Mutations in an antibody Fv against a DUF86 domain-containing protein

The target is a DUF86 domain-containing protein from Bacteroidota: MKRNLGDRERLLHILEAIENIESFLESIDFDEFIGSKLHRAATERQLEIIGEATAAISDELKAKYAEVEWQPIKRFRNIIVHEYFGISIQILWGVVQKELPILKAQIQQIIKDLN

The starting Fv, numbered sequentially along each chain, is: VH: EVQLVQSGAEVKKPGASVKVSCKASGYDIILHDMYWVRQAPGQGLEWIGEIFTYDGETNFNEKFKSRATLTVDTSTSTAYLELSSLRSEDTAVYYCARGFHLDYWGQGTLVTVSS VL: DIQMTQSPSSLSASVGDRVTITCKASQNVYNFLAWFQQKPGKAPKGLIRSASTLESGVPSRFSGSGSGTDFTLTISSLQPEDFATYYCQQSGSLPWTFGQGTKVEIK

Backbone model:
């Protein structure tokens, strides 16, 4: 059985980054998040890590798991619209609260399948 | 309890500078962004700018950008507004406030500019 | 800069009256609109955040509505302690801007 060790390691990096975001925001609501560059910057850095790792996943693995959103960077572009700071932060929060749990479960299943 | 305690009233001559302090207690100052607002006697409220206390980055109302400086000293949990080249129209009460919704305000600092 | 225009600039009312204050933004601010109450010699006090959410400890006779460019603060039954100046404030775009204020006076 041929295994791509680079894909497995990138999947683990994605999972770790999601877990870091969960830890950073464990006791943080949206009102605190929008008024705290510390929490926003920490979250954005982890999302960049996720974006880099998903981009590096092989085309073969992406084709096998086509239901996964492998290009989350495109969804993050609206977050960087400076004239709409509050809307950008609402979108960022939505990604974290709604989309990351789905991605986490998908990544966990893929890691399990590769064993 | 969250408190913002500002320095005392100042009387200045035209052309001088003033530095208003805002000491934060009840929380770690780097966890929440800080905002500055002023109110001339009998007038409405005017936003001066903001400082991201985590990294010291700032945004200013263009009206003040050439004369205002916002800083934070995390070791003393104190934010500062410095306004230079004072004019009589700078006579106002200056407030610091915390939270995206301006939920917590300092007591205000009256700065009077007169010859 | 987004202009925030309040109406009326002042009003006289009696205890028990329903008071309505409007705020119009020159551009879309979505729901990034807050209402403040200010009494003489005091810092402003937050009443409403995000257009319609009551701040903690604010009496339920205060309510906010609207989105986009048109917003309303309502005091359903005016009390003696509600005679003050009211400001709307947008945080949708930099620089943040305030309305000119509405002074509510006893009739």
């Amino acid at each position: 059985m041929k295994r791509n060790l680079g894909d497995r390691e990138r999947l683990l990096h994605i999972l770790e980054a999601i877990e870091n975001i969960e830890s950073f925001l464990e006791s943080i609501d949206f009102d605190e998040f929008i008024g705290s560059k510390l929490h926003r910057a920490a979250t954005e850095r982890q999302l960049e890590i996720i974006g880099e790792a998903t981009a590096a996943i092989s085309d073969e693995l992406k084709a096998k798991y086509a239901e996964v959103e492998w290009q989350p960077i495109k969804r993050f572009r609206n977050i960087i619209v400076h004239e709409y700071f509050g809307i950008s932060i609402q979108i960022l929060w939505g990604v974290v609260q709604k989309e990351l749990p789905i991605l986490k479960a998908q990544i966990q299943q893929i890691i399990k399948d590769l064993n | 309890e969250v408190q913002l305690v500002q320095s005392g009233a100042e009387v200045k001559k035209p052309g001088a500078s003033v530095k208003v302090s805002c000491k934060a207690s009840g929380y770690d100052i780097i966890l929440h962004d800080m905002y500055w607002v002023r109110q001339a006697p009998g007038q409405g409220l005017e936003w001066i700018g903001e400082i991201f206390t985590y990294d010291g980055e700032t945004n200013f109302n263009e009206k003040f950008k050439s004369r205002a400086t916002l800083t934070v000293d995390t070791s003393t949990s104190t934010a500062y507004l410095e306004l230079s080249s004072l004019r009589s129209e700078d006579t106002a009460v200056y407030y610091c406030a915390r939270g995206f919704h301006l939920d917590y305000w300092g007591q205000g600092t009256l700065v009077t500019v007169s010859s | 800069d987004i202009q925030m225009t309040q109406s009326p600039s002042s009003l006289s009312a009696s205890v028990g009256d329903r008071v309505t204050i409007t705020c119009k933004a020159s551009q879309n601010v979505y729901n990034f609109l807050a209402w403040f109450q200010q009494k003489p010699g005091k810092a402003p006090k937050g009443l409403i955040r995000s257009a319609s959410t009551l701040e903690s400890g604010v009496p339920s006779r205060f309510s906010g509505s609207g989105s986009g460019t048109d917003f309303t603060l309502t005091i359903s039954s005016l009390q003696p302690e509600d005679f003050a100046t009211y400001y709307c404030q947008q945080s949708g775009s930099l620089p943040w801007t305030f309305g000119q204020g509405t002074k509510v006076e006893i009739k």

All structures and binding effects described here are computed, not measured.

The first mutant, heavy-chain Y54N, is predicted to bind far worse than the starting design. Y54, in CDR-H2, rests against target L38, and with asparagine there the antibody cannot be placed reliably on the target. A short polar side chain probably cannot cover the leucine as an aromatic ring does.

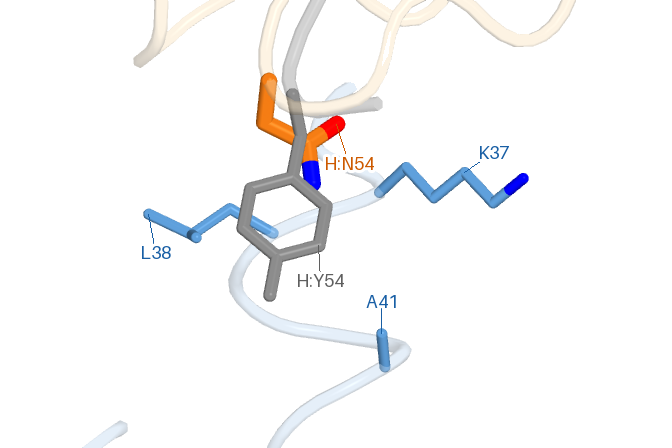
Heavy-chain Y54N is overlaid on the earlier pose, with the old side chain gray, the new one orange and target K37, L38 and A41 blue. Here and below, any dashes link polar atoms that lie close in one sampled model; some don't hold up in repeat predictions, and the text doesn't count them.

Heavy-chain F52G gives a much lower predicted affinity. This CDR-H2 phenylalanine lies against target K37, and the glycine mutant has no dependable modelled complex. Lysine has a long hydrocarbon stem that suits contact with a ring, and glycine presumably leaves it uncovered.

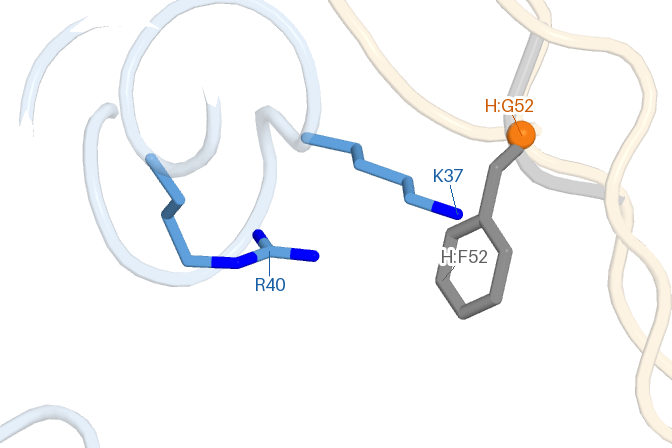
Heavy-chain F52G is overlaid on the earlier pose beside target K37 and R40.

Heavy-chain Y35H with light-chain F32L/R49L is predicted to bind far worse. Beforehand, heavy-chain Y35 only grazes target G35, light-chain F32 sits against target G86, I87 and Q90, and light-chain R49, a framework residue, forms a salt bridge with target D31. The mutant's binding mode is uncertain. Losing the ring or the charge could be costly, but the effects cannot be separated.

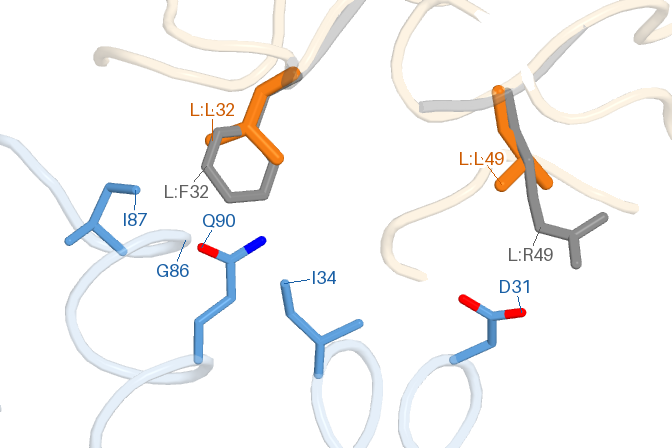
Light-chain F32L/R49L is overlaid on the earlier pose with target D31, I34, G86, I87 and Q90.

With heavy-chain L31R, predicted affinity is higher. This CDR-H1 position keeps its backbone hydrogen bond to target S36, and the arginine adds a salt bridge to target E32. Reaching an acidic residue that leucine cannot pair with is a plausible source of the gain. This mutant becomes the working design.

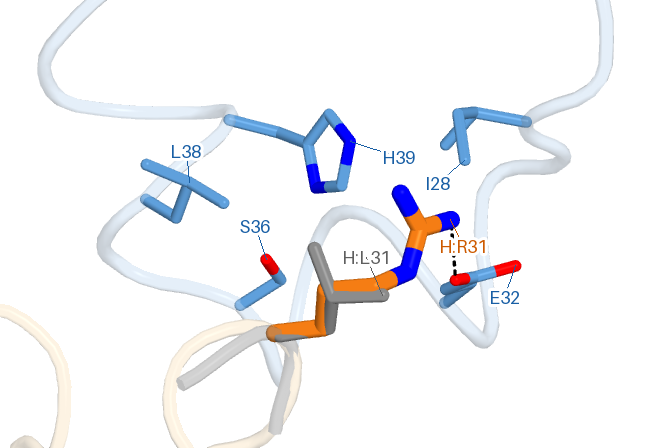
Heavy-chain L31R is shown with target E32, S36, L38 and H39.

Light-chain G92N leaves predicted affinity about the same. The CDR-L3 glycine has no consistent contact, whereas asparagine makes a backbone-to-backbone hydrogen bond with target G86 and bonds to the backbone of target I87. Light-chain F32 also gains contact with target F30 and I34, and light-chain S93 with target F85. These additions do not explain the flat result, and the working design keeps glycine.

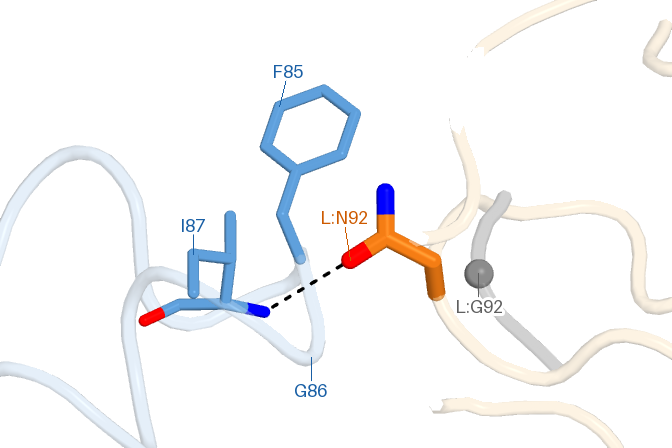
Light-chain G92N is shown beside target F85, G86 and I87.

The heavy-chain Y54F mutant is predicted to bind about as well as the working design. Phenylalanine meets target L38 just as tyrosine does. Together with the asparagine result, this suggests that the ring matters and the hydroxyl is dispensable. Tyrosine stays.

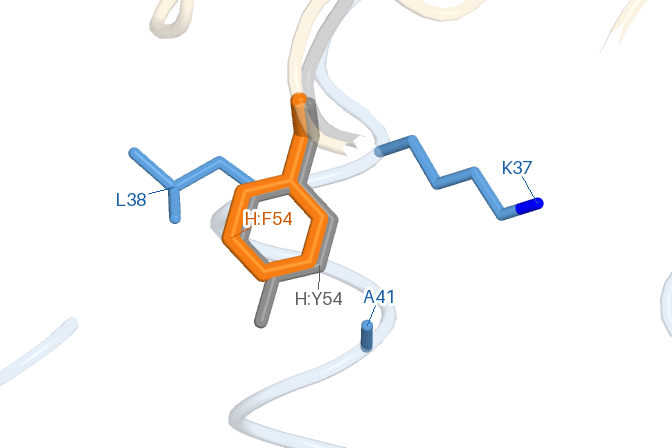
Heavy-chain Y54F is shown with target K37, L38 and A41.

Combining heavy-chain D33E/Y54H with light-chain W96F lowers predicted affinity sharply. Heavy-chain D33, in CDR-H1, nestles against target G35 and S36, shares a backbone hydrogen bond with G35, bonds to the backbone of target K37 and forms a salt bridge with target R40. Heavy-chain Y54 covers target L38, while light-chain W96 has no persistent contact. No reliable complex emerges for the mutant. Disruption around the aspartate is a reasonable suspect, though this mutant does not isolate it.

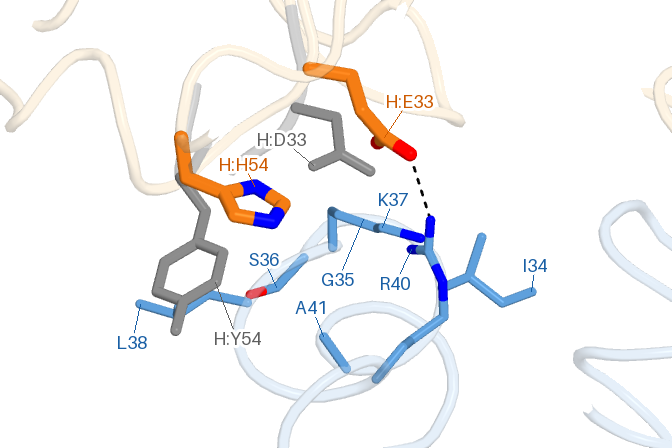
Heavy-chain D33E/Y54H is shown with target G35, S36, K37, L38 and R40.

Heavy-chain H101S is predicted to bind better. The CDR-H3 histidine presses against target D31 and hydrogen-bonds to it, and serine keeps the bond without the wider contact. A small hydroxyl side chain may fit beside the carboxylate more easily than a ring does. The working design now carries heavy-chain L31R/H101S.

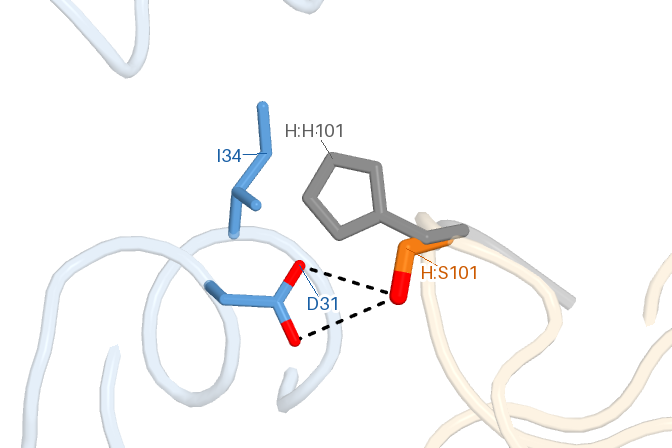
Heavy-chain H101S is shown near target D31 and I34.

For heavy-chain F100H, predicted affinity is essentially unchanged. Phenylalanine in this CDR-H3 position touches target I34 and F85, and histidine keeps only I34. Meanwhile heavy-chain R31 gains contact with target H39, and light-chain F32 with target I34, which may offset the loss. The working design stays as it is.

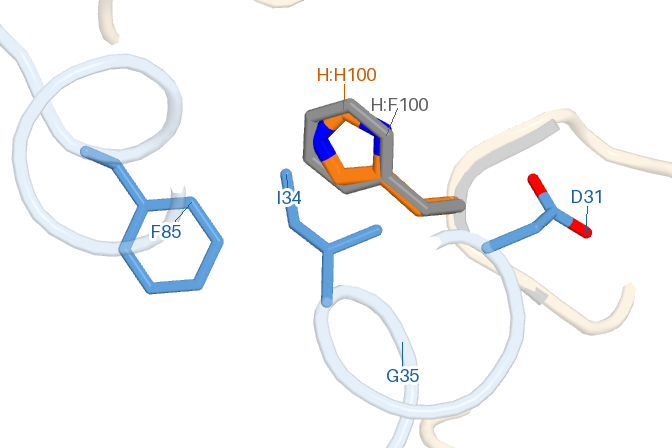
Heavy-chain F100H is shown with target D31, I34, G35 and F85.

Heavy-chain D33S with light-chain Y30F/F32M is predicted to bind much worse. Serine cannot reproduce the aspartate's salt bridge to target R40. In CDR-L1, light-chain Y30 loses its hydroxyl beside target I87, and a flexible methionine replaces the ring that lies on target G86, I87 and Q90. The mutant's placement is too uncertain to read new contacts from, and no single mutation can be blamed.

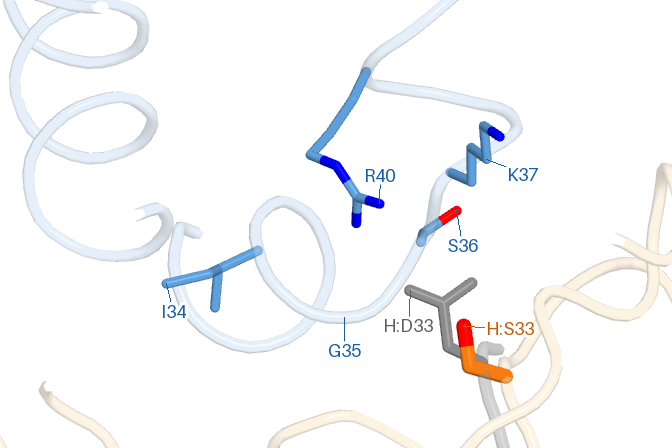
Heavy-chain D33S is overlaid on the earlier pose with target G35, S36, K37 and R40.

Heavy-chain D33E alone gives a far lower predicted affinity. Glutamate preserves the charge and adds just one methylene, yet the antibody no longer settles into a well-defined complex. The likely reason is geometric: aspartate has the length to engage both the backbone of target K37 and the side chain of target R40. This mutation could by itself account for the loss in the earlier combination containing it, though that does not clear its partners.

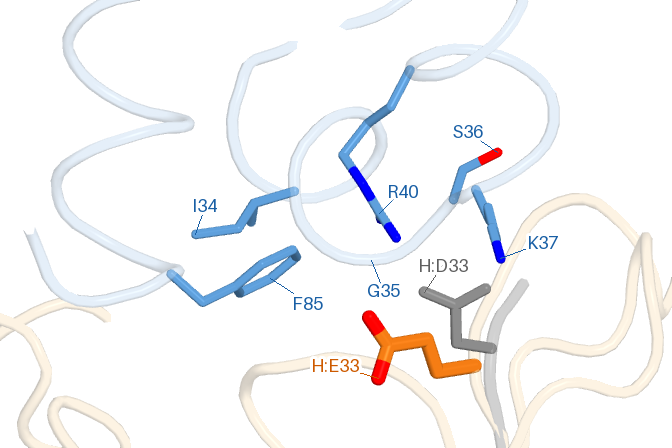
Heavy-chain D33E is overlaid on the earlier pose beside target G35, S36, K37 and R40.

The mutant with heavy-chain F52D and light-chain Y30I/R49H is predicted to bind far worse. It removes the rings lying against target K37 and I87, along with the arginine paired with target D31, and yields no trustworthy arrangement. Aspartate could in principle pair with the lysine, but nothing suggests a rescue here, and histidine is shorter than arginine and mostly uncharged. Each mutation's share of the loss is unknown.

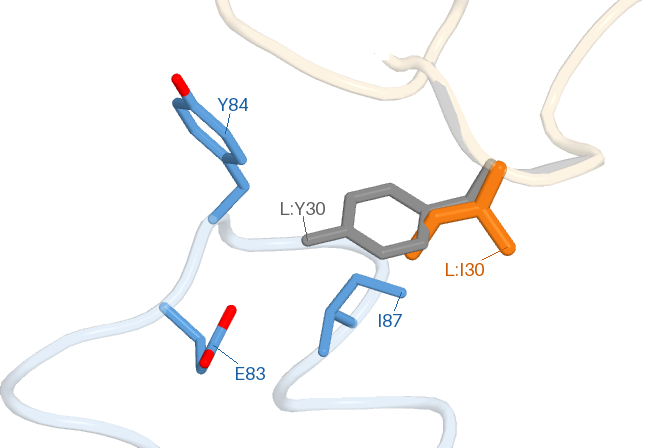
Light-chain Y30I is overlaid on the earlier pose near target E83, Y84 and I87.

Heavy-chain F100H/D103E with light-chain G92N is predicted to bind far better. Heavy-chain H100 keeps contact with target I34 but gives up F85. Heavy-chain D103, in CDR-H3, sits close to the like-charged target D31, whereas E103 has no lasting target contact. Light-chain G92 only brushes target Y84, whereas N92 hydrogen-bonds to the backbone of target G86 and I87. Light-chain F32 gains target F30 and I34, light-chain S93 gains target F85, and heavy-chain I30 loses target L38.

Relief of charge repulsion may be working together with a closer light-chain fit. Heavy-chain F100H and light-chain G92N are each neutral alone, the latter in an earlier working design, but heavy-chain D103E is never tested alone, so the credit belongs to the combination. All three mutations enter the working design.

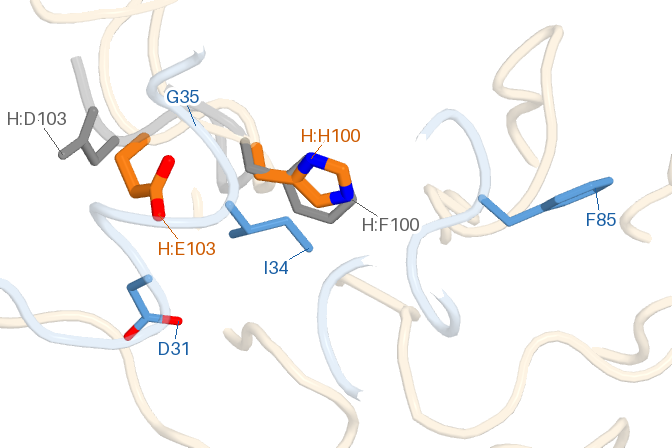
Heavy-chain F100H/D103E is shown with target D31, I34, G35 and F85.

Light-chain N92Y makes predicted affinity much lower. Tyrosine retains the backbone-to-backbone bond with target G86 and leans on target F85 and I87, but it lacks asparagine's side-chain bonds to the backbone of G86 and I87. Heavy-chain D33 also loses a bond to the backbone of target S36. Aromatic bulk seems a poor substitute for the small amide and may shift the wider interface. Asparagine stays.

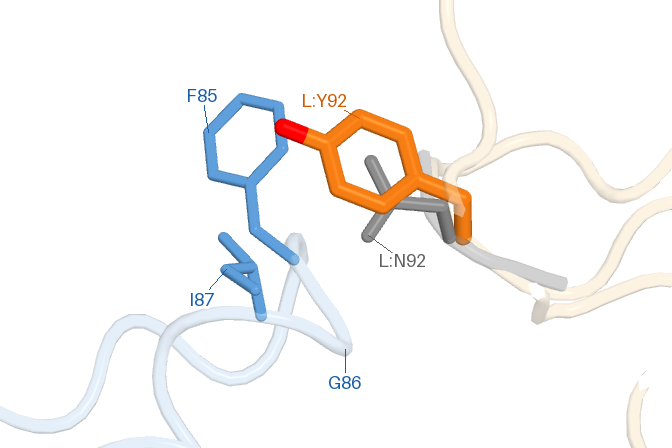
Light-chain N92Y is shown beside target F85, G86 and I87.

With light-chain F32Y, the antibody is predicted to bind far worse. The ring still meets target F30, I34 and G86, and hydrogen bonds form to the G86 backbone and to target Q90. However, close packing against target I87 and Q90 disappears, as does the bond from heavy-chain D33 to the backbone of target S36. Making room for the hydroxyl may cost more than its bonds return, and the mutation is not kept.

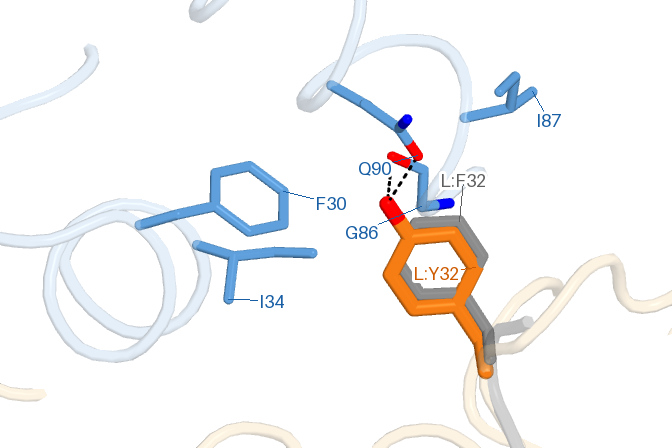
Light-chain F32Y is shown with target F30, I34, G86, I87 and Q90.

The best design carries heavy-chain L31R/F100H/H101S/D103E and light-chain G92N. It is predicted to bind far better than the starting design, and its interface is modelled with confidence. Its sequence is: VH: EVQLVQSGAEVKKPGASVKVSCKASGYDIIRHDMYWVRQAPGQGLEWIGEIFTYDGETNFNEKFKSRATLTVDTSTSTAYLELSSLRSEDTAVYYCARGHSLEYWGQGTLVTVSS VL: DIQMTQSPSSLSASVGDRVTITCKASQNVYNFLAWFQQKPGKAPKGLIRSASTLESGVPSRFSGSGSGTDFTLTISSLQPEDFATYYCQQSNSLPWTFGQGTKVEIK

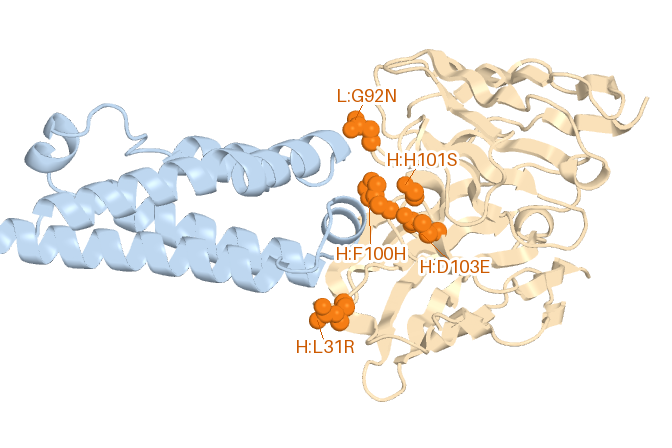
The whole final complex is shown with the target pale blue, the antibody pale orange and the side chains that differ from the start as orange spheres.

Against the target stretch from G35 to R40, the predictions favor aspartate at heavy-chain 33 and aromatic rings at heavy-chain 52 and 54, covering target K37 and L38. Either tyrosine or phenylalanine serves at 54. Heavy-chain D55 also pairs with target K37, though its importance is untested. Arginine is favored over leucine at heavy-chain 31, but its side-chain partners vary: in the final model it meets target L38 and H39 rather than E32.

Around target G86 and I87, the predictions favor phenylalanine at light-chain 32 and, in the final combination, a backbone-bonding asparagine at light-chain 92, with light-chain Y30 and S93 lying against target I87 and F85. Near target D31, the favored arrangement has a small polar residue at heavy-chain 101, a salt bridge from light-chain R49 and no acidic group close by. Heavy-chain 100 accepts phenylalanine or histidine against target I34.

The changes to avoid are lengthening heavy-chain D33, stripping the rings from heavy-chain 52 or 54, and placing tyrosine at light-chain 32 or 92. At the closely fitted positions, even one added methylene or hydroxyl brings a large predicted loss.